# Refining a minibinder against an Ekhidna receiver domain

The target is a response regulator receiver domain-containing protein from Ekhidna, possibly just one domain of it: MLIDDDDIVNSINSVIIKHAKFADEVDTINNVPNALEFLNEAKSKGNSPDVIFLDLNMPGLDGWDFMDEYEKLEIKESSKVVMLTSSISSKDEERAASSNYITAFISKPLSPELLESIYESHLA

The starting design is an 80-residue minibinder: GLEYYRKEVEKELENADSYRIFAEGETIKPSDGKEYYLSVIMFEKDGEKYLLTSVMPVDPNAKDVEITIYNLYKEDQLVN

Co-folded model of the target and the binder:
């Protein structure tokens, strides 16, 4: 699952994820409310995503707003959350490190090597 | 058009030692309803890895190809 307000970035990341064979299907959502609704529907069908790639910097409701609501959900441990940012700040890094629900905090872009690292470290 | 788009993308790869094409001139339709040509190409130059991403609107009047090149940086940023 990809959560990013930039539909072009979602398309780019989908291409990379599929080509690296990290996943056959990639769901893309461009705002926090729709992402939360998608996760609730996926839970009712037993199809919660294995991995959520979450953009930190989104207008309106951002990646932290998503995490605040996600942590209230019964499925909050069903998915590995990987936060993405265009620029890593020490404050955001420290907040991510203190969370029990954030698997990784990385800078964009995604790459096949980064996906392999995530797979080996957290999904194998 | 598509040929113009592909030529502009190919210019950026002229000096690459090798490349791997993930997408080249594929048409995508994001949620804004507009169509774009998309390329996603990884290339190597002088022992470094790069990611090229490019887009151009599918519009007969569009002439600006947006190309972004990232130096791929491997960094362990494990949390918990």
């Amino acid at each position: 699952m990809l959560i990013d307000d930039d539909d072009i970035v979602n398309s780019i990341n989908s291409v990379i994820i599929k080509h690296a064979k990290f996943a056959d299907e990639v769901d893309t959502i461009n705002n926090v409310p729709n992402a939360l609704e998608f996760l609730n529907e996926a839970k009712s069908k037993g199809n919660s995503p294995d991995v959520i790639f979450l953009d930190l910097n989104m207008p309106g409701l951002d990646g932290w707003d998503f995490m605040d609501e996600y942590e209230k959900l019964e499925i909050k441990e069903s998915s590995k959350v990987v936060m993405l940012t265009s620029s890593i700040s020490s404050k955001d890094e420290e907040r991510a490190a203190s969370s029990n629900y954030i698997t990784a905090f990385i800078s964009k872009p995604l790459s096949p090597e980064l996906l392999e690292s995530i797979y080996e470290s957290h999904l194998a | 058009g598509l040929e113009y788009y592909r030529k502009e993308v190919e210019k950026e790869l002229e000096n690459a030692d090798s490349y791997r094409i993930f997408a080249e001139g594929e048409t995508i339709k994001p949620s804004d309803g507009k169509e774009y040509y998309l390329s996603v190409i990884m290339f190597e130059k002088d022992g470094e890895k790069y990611l090229l991403t490019s887009v151009m609107p599918v519009d007969p009047n569009a002439k600006d190809v947006e190309i972004t090149i990232y130096n791929l940086y491997k960094e362990d940023q494990l949390v918990n």

The binder lays its strands across a largely hydrophobic target surface, formed by the helix running from Ile8 to His19 and the stretch from Pro109 to Glu113. One binder loop meets the target's Asp7, and the binder's tail lies near the target's Phe105.

All structures and binding outcomes here come from computation, not measurement. Each candidate is made from, and compared with, the best design so far, called the reference. Edits are always to the binder.

## 1. Q77N

Gln77, in the binder's tail, only grazes the target's Phe105, Ile106 and Ser107. With asparagine, the candidate is level with the reference by the score. The shorter amide brushes the same residues plus Ile88, apparently gaining no real hold.

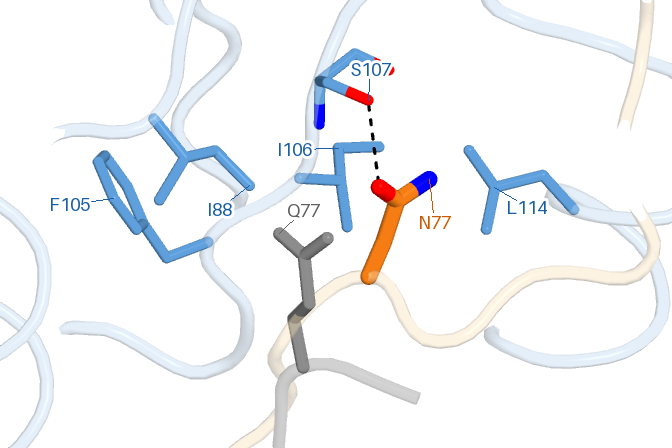
Q77N near the target's Phe105, Ile106 and Ser107, with the old side chain gray, the new one orange and target residues blue. Dashes in these pictures mark polar contacts in a single prediction; the text counts only contacts that most of the models share.

## 2. Q77K

The same lightly touching glutamine becomes a positively charged lysine. The score again shows no real difference. Lys77 skims only the target's Phe105, so its charge seems to find no partner.

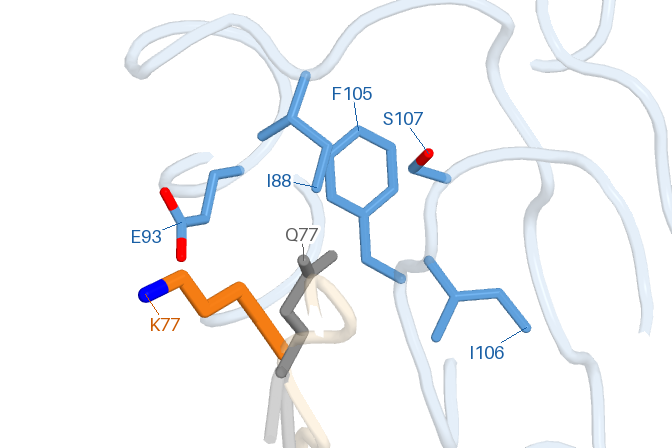
Q77K with the target's Glu93, Phe105 and Ser107.

## 3. R20E and P30G

In the binder's first strand, Arg20 has no lasting target contact, while Pro30 rests on the target's Asp7. This candidate is superior by the score and becomes the reference.

Glu20 lies against the target's His19 and hydrogen-bonds to it. Gly30 hardly reaches the target, but the binder's Ile28 gains Ile8, and its Ser31 trades a bond from its own backbone for bonds to the target backbone at Asp5 and Asp7. The new histidine partner, a more flexible backbone, or both could be responsible.

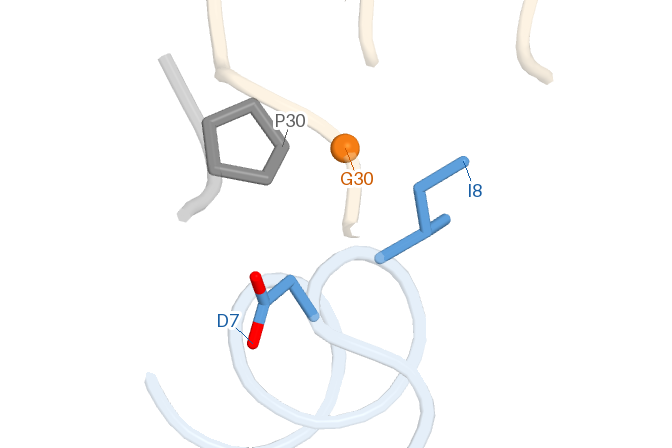
P30G beside the target's Asp7 and Ile8.

## 4. S31N

The binder's loop residue Ser31 leans on the target's Asp7 and bonds to the backbone of Asp5 and Asp7. Asparagine proves superior by the score and is carried forward.

Asn31 keeps the same partners. Elsewhere, the binder's Leu72 gains the target's Pro109, while its Leu78 loses Leu114. The amide may reach the backbone at a better angle, but the contacts alone do not explain the gain.

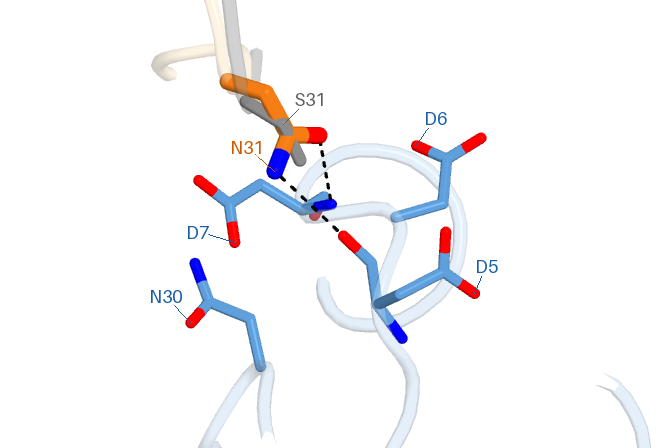
S31N among the target's Asp5, Asp6, Asp7 and Asn30.

## 5. Q77N

Asparagine is tried in the updated reference, where Gln77 brushes the target's Ile88, Phe105 and Ile106. The two designs score alike. Asn77 keeps only a faint touch on Phe105, suggesting that this side chain contributes little.

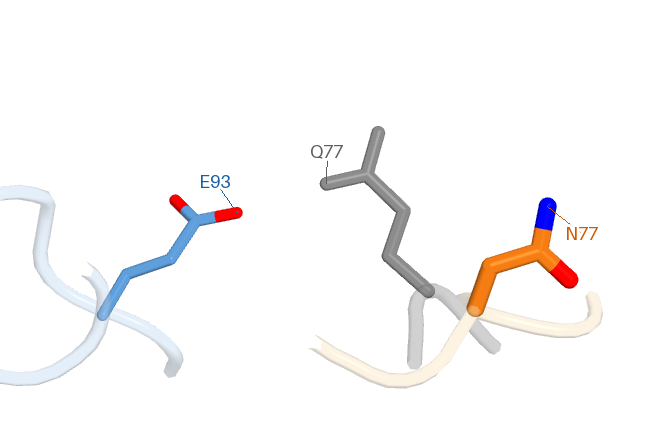
Q77N with the target's Glu93.

## 6. L51Y

Leu51, on the binder's third strand, sits against the target's Pro109. The tyrosine candidate is inferior by the score.

Tyr51 only skirts the target's Ile16, Pro109 and Leu110, and the binder's Leu72 loses Ser111. New tail contacts with the target's Ser107 and Ile88 do not compensate. The rigid ring probably fits less well than leucine.

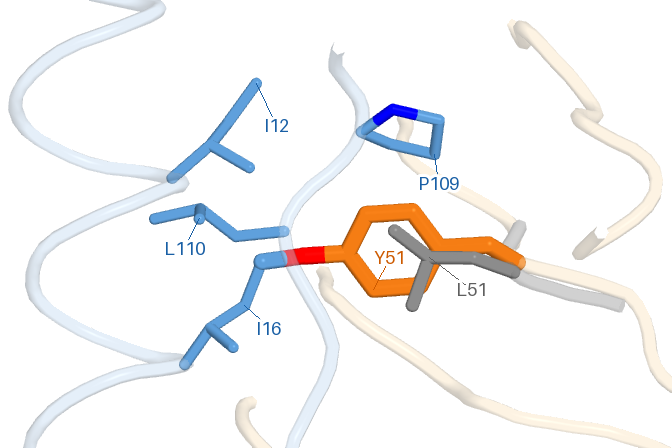
L51Y near the target's Ile12, Ile16, Pro109 and Leu110.

## 7. F22L and V40M

The binder's Phe22 covers the target's Ile16, His19 and Pro112, while its Val40 meets Ile12, Val15 and Ile16. Together, these edits leave the score essentially unchanged.

Leu22 retains only His19, and Met40 keeps all of valine's partners. The binder's Met42 and Val55 gain packing as its Ala23, Leu51 and Leu72 lose some, so the changes may cancel.

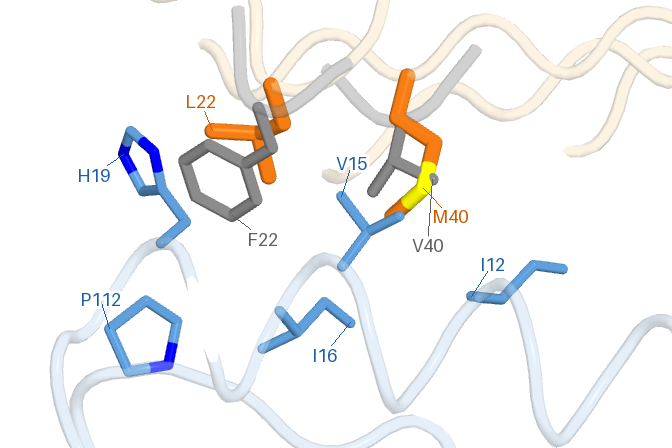
F22L and V40M against the target's Ile12, Val15, Ile16, His19 and Pro112.

## 8. N80S

The binder's terminal Asn80 bonds to the backbone of the target's Ile102 and rests on Thr103. Serine ties with the reference by the score. It merely grazes the target's Thr103 and His122, which suggests that the lost bond is worth little.

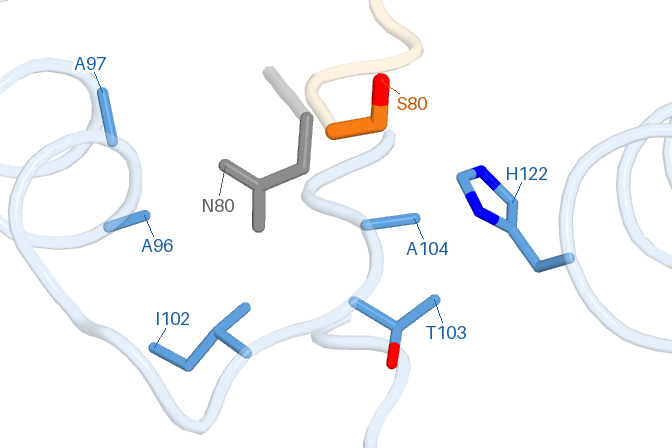
N80S near the target's Ile102, Thr103 and His122.

## 9. V79W

Val79, in the binder's tail, scarcely contacts the target's Phe105. By the score, tryptophan is neither superior nor inferior. Its large ring reaches the target's Ala104, Leu114, Ser117, Ile118 and His122, yet the added contact brings no predicted benefit, for no evident reason.

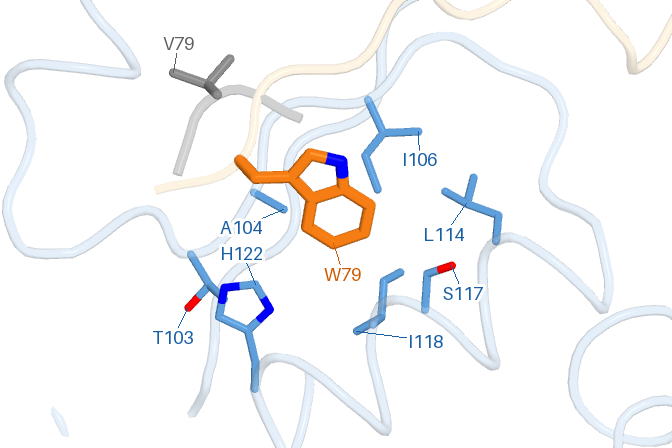
V79W among the target's Ala104, Leu114, Ser117, Ile118 and His122.

## 10. F22W and L72E

The binder's Phe22 lies on the target's Ile16, His19 and Pro112, and its loop residue Leu72 on Pro109 and Ser111. The score rates this pair inferior.

Trp22 keeps those partners and bonds to His19, but the binder's Glu20 loses that histidine and its Val40 loses Ile16. Glu72 holds no stable contact. Crowding by the larger ring, a charge replacing nonpolar packing, or both may be at fault.

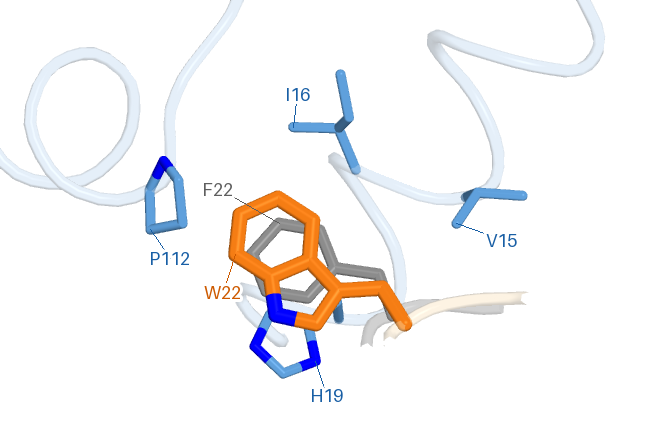
F22W with the target's Val15, Ile16, His19 and Pro112.

## 11. I28V

Ile28, on the binder's first strand, touches the target's Ile8 and Ser11. Shortening it to valine makes little difference to the score. Val28 keeps only Ser11, so its reach to Ile8 appears dispensable.

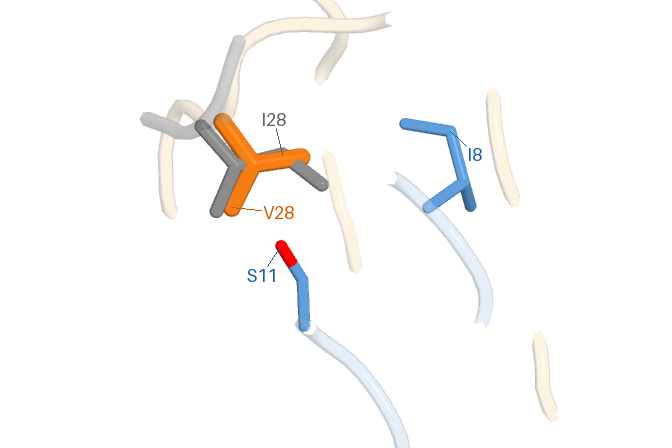
I28V beside the target's Ile8 and Ser11.

## 12. K29E

The binder's Lys29 makes only glancing contact with the target's Asp7. With the charge reversed, the candidate scores on a par with the reference. Glu29 is just as peripheral, probably too loosely engaged for its charge to matter.

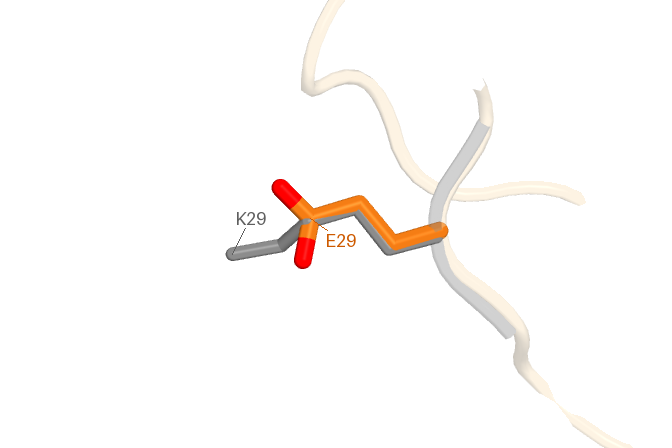
K29E, with no target residue close enough to be drawn.

## 13. L51T

The binder's Leu51, which packs against the target's Pro109, becomes a smaller, polar threonine. The result is far inferior by the score.

The binder shifts on the target, and Thr51 meets Ser111 instead. The binder's Glu20 gives up His19, and its Ala23 moves from Val15 to His19. Taken with the tyrosine result, this suggests that leucine's size and nonpolar shape help seat the binder.

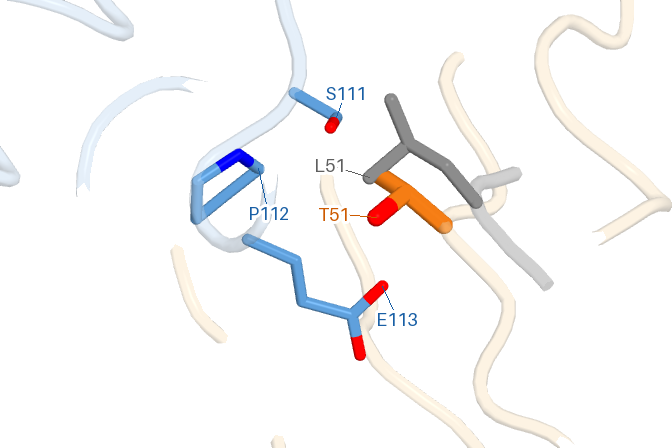
L51T near the target's Ser111, Pro112 and Glu113, with the old binder laid onto the new pose.

## 14. A23L

Ala23, on the binder's first strand, rests its methyl group on the target's Val15. Leucine makes the candidate markedly inferior by the score. Leu23 touches both Val15 and His19 on the target, but the extra bulk probably hinders a close approach to the helix.

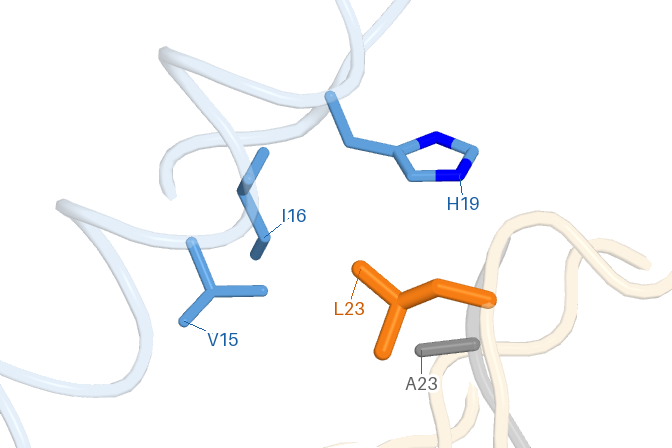
A23L against the target's Val15, Ile16 and His19, with the old binder laid onto the new pose.

## 15. Y70L

Tyr70, on the binder's fourth strand, lies against the target's Pro109. The score holds steady with leucine. Leu70 keeps that contact and the binder's Leu51 gains the target's Ile16, so an aromatic ring seems unnecessary here.

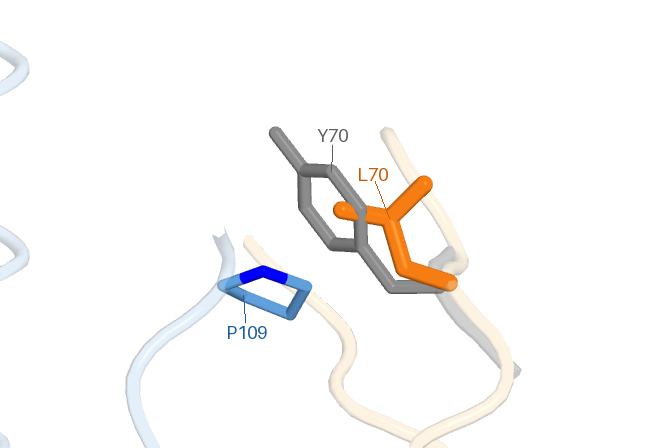
Y70L beside the target's Pro109.

## 16. L38I and L51Y

The binder's Leu38 contacts the target's Ser11 and Ile12, and its Leu51 contacts Pro109. This combination is inferior by the score.

Ile38 loses Ile12, and Tyr51 leaves Pro109 for Ile16. The binder's Leu72 also loses Pro109. Since L51Y is unfavorable alone, it may account for the drop, leaving the effect of L38I unknown.

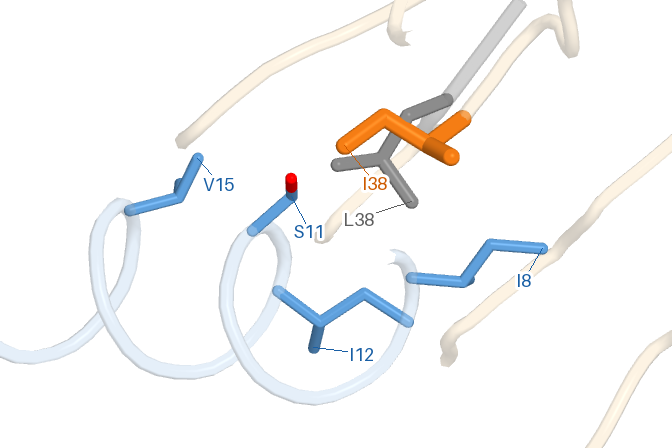
L38I near the target's Ile8, Ser11, Ile12 and Val15.

## 17. N80Y

Asn80, which rests on the target's Thr103 and bonds to the Ile102 backbone, becomes tyrosine. The candidate is superior by the score and takes over as the reference.

Tyr80 packs against the target's Ala96, Ala97, Ala104 and Phe105. It hydrogen-bonds to the backbone of Ala96 and Ala97, while its own backbone bonds to His122. The binder's Gln77 also gains bonds to the target's Ser107 backbone. A ring tipped with a hydroxyl probably anchors the tail in a way the small polar residues cannot.

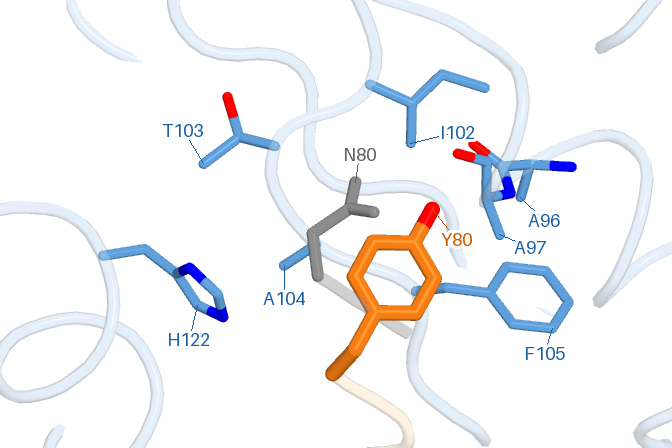
N80Y among the target's Ala96, Ala97, Ala104, Phe105 and His122.

## What this target wants from a binder

The best design carries R20E, P30G, S31N and N80Y. It is far superior to the start by the score, and its interface is predicted with confidence.

Its sequence is: GLEYYRKEVEKELENADSYEIFAEGETIKGNDGKEYYLSVIMFEKDGEKYLLTSVMPVDPNAKDVEITIYNLYKEDQLVY

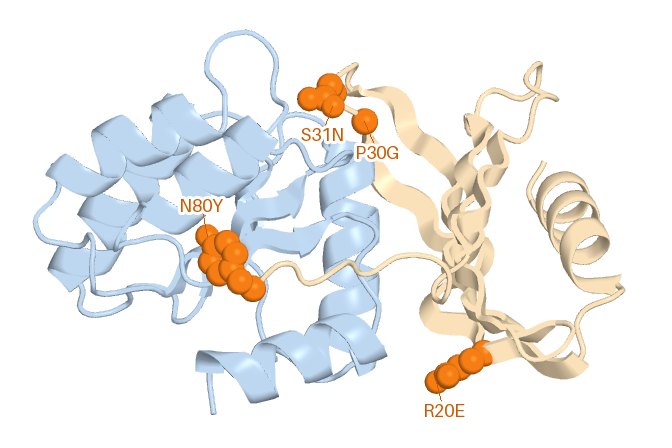
The final complex, with the target pale blue, the binder pale orange and the side chains that differ from the start as orange spheres.

The predictions favor a closely fitted, mostly nonpolar face, with the binder's Phe22, Ala23, Ile28, Tyr36, Leu38, Val40 and Thr53 against the target helix from Ile8 to His19. Binder position 23 does better small. Near the target's Pro109, position 51 prefers leucine, while position 70 accepts tyrosine or leucine.

Around the edges, the models favor polar partners: Asn31 for the target backbone at Asp5 and Asp7, and Glu20, tested only with Gly30, for the target's His19. The binder's Lys49 keeps its salt bridge to Glu113, though it is never varied. In the tail, Gln77 and Val79 pair their backbones with the target's Ser107 and Phe105, and tyrosine is the preferred anchor at position 80.

The predictions argue against leucine at binder position 23, tyrosine or threonine at 51, and the combination of Trp22 with Glu72. Extra contacts alone do not ensure stronger predicted binding.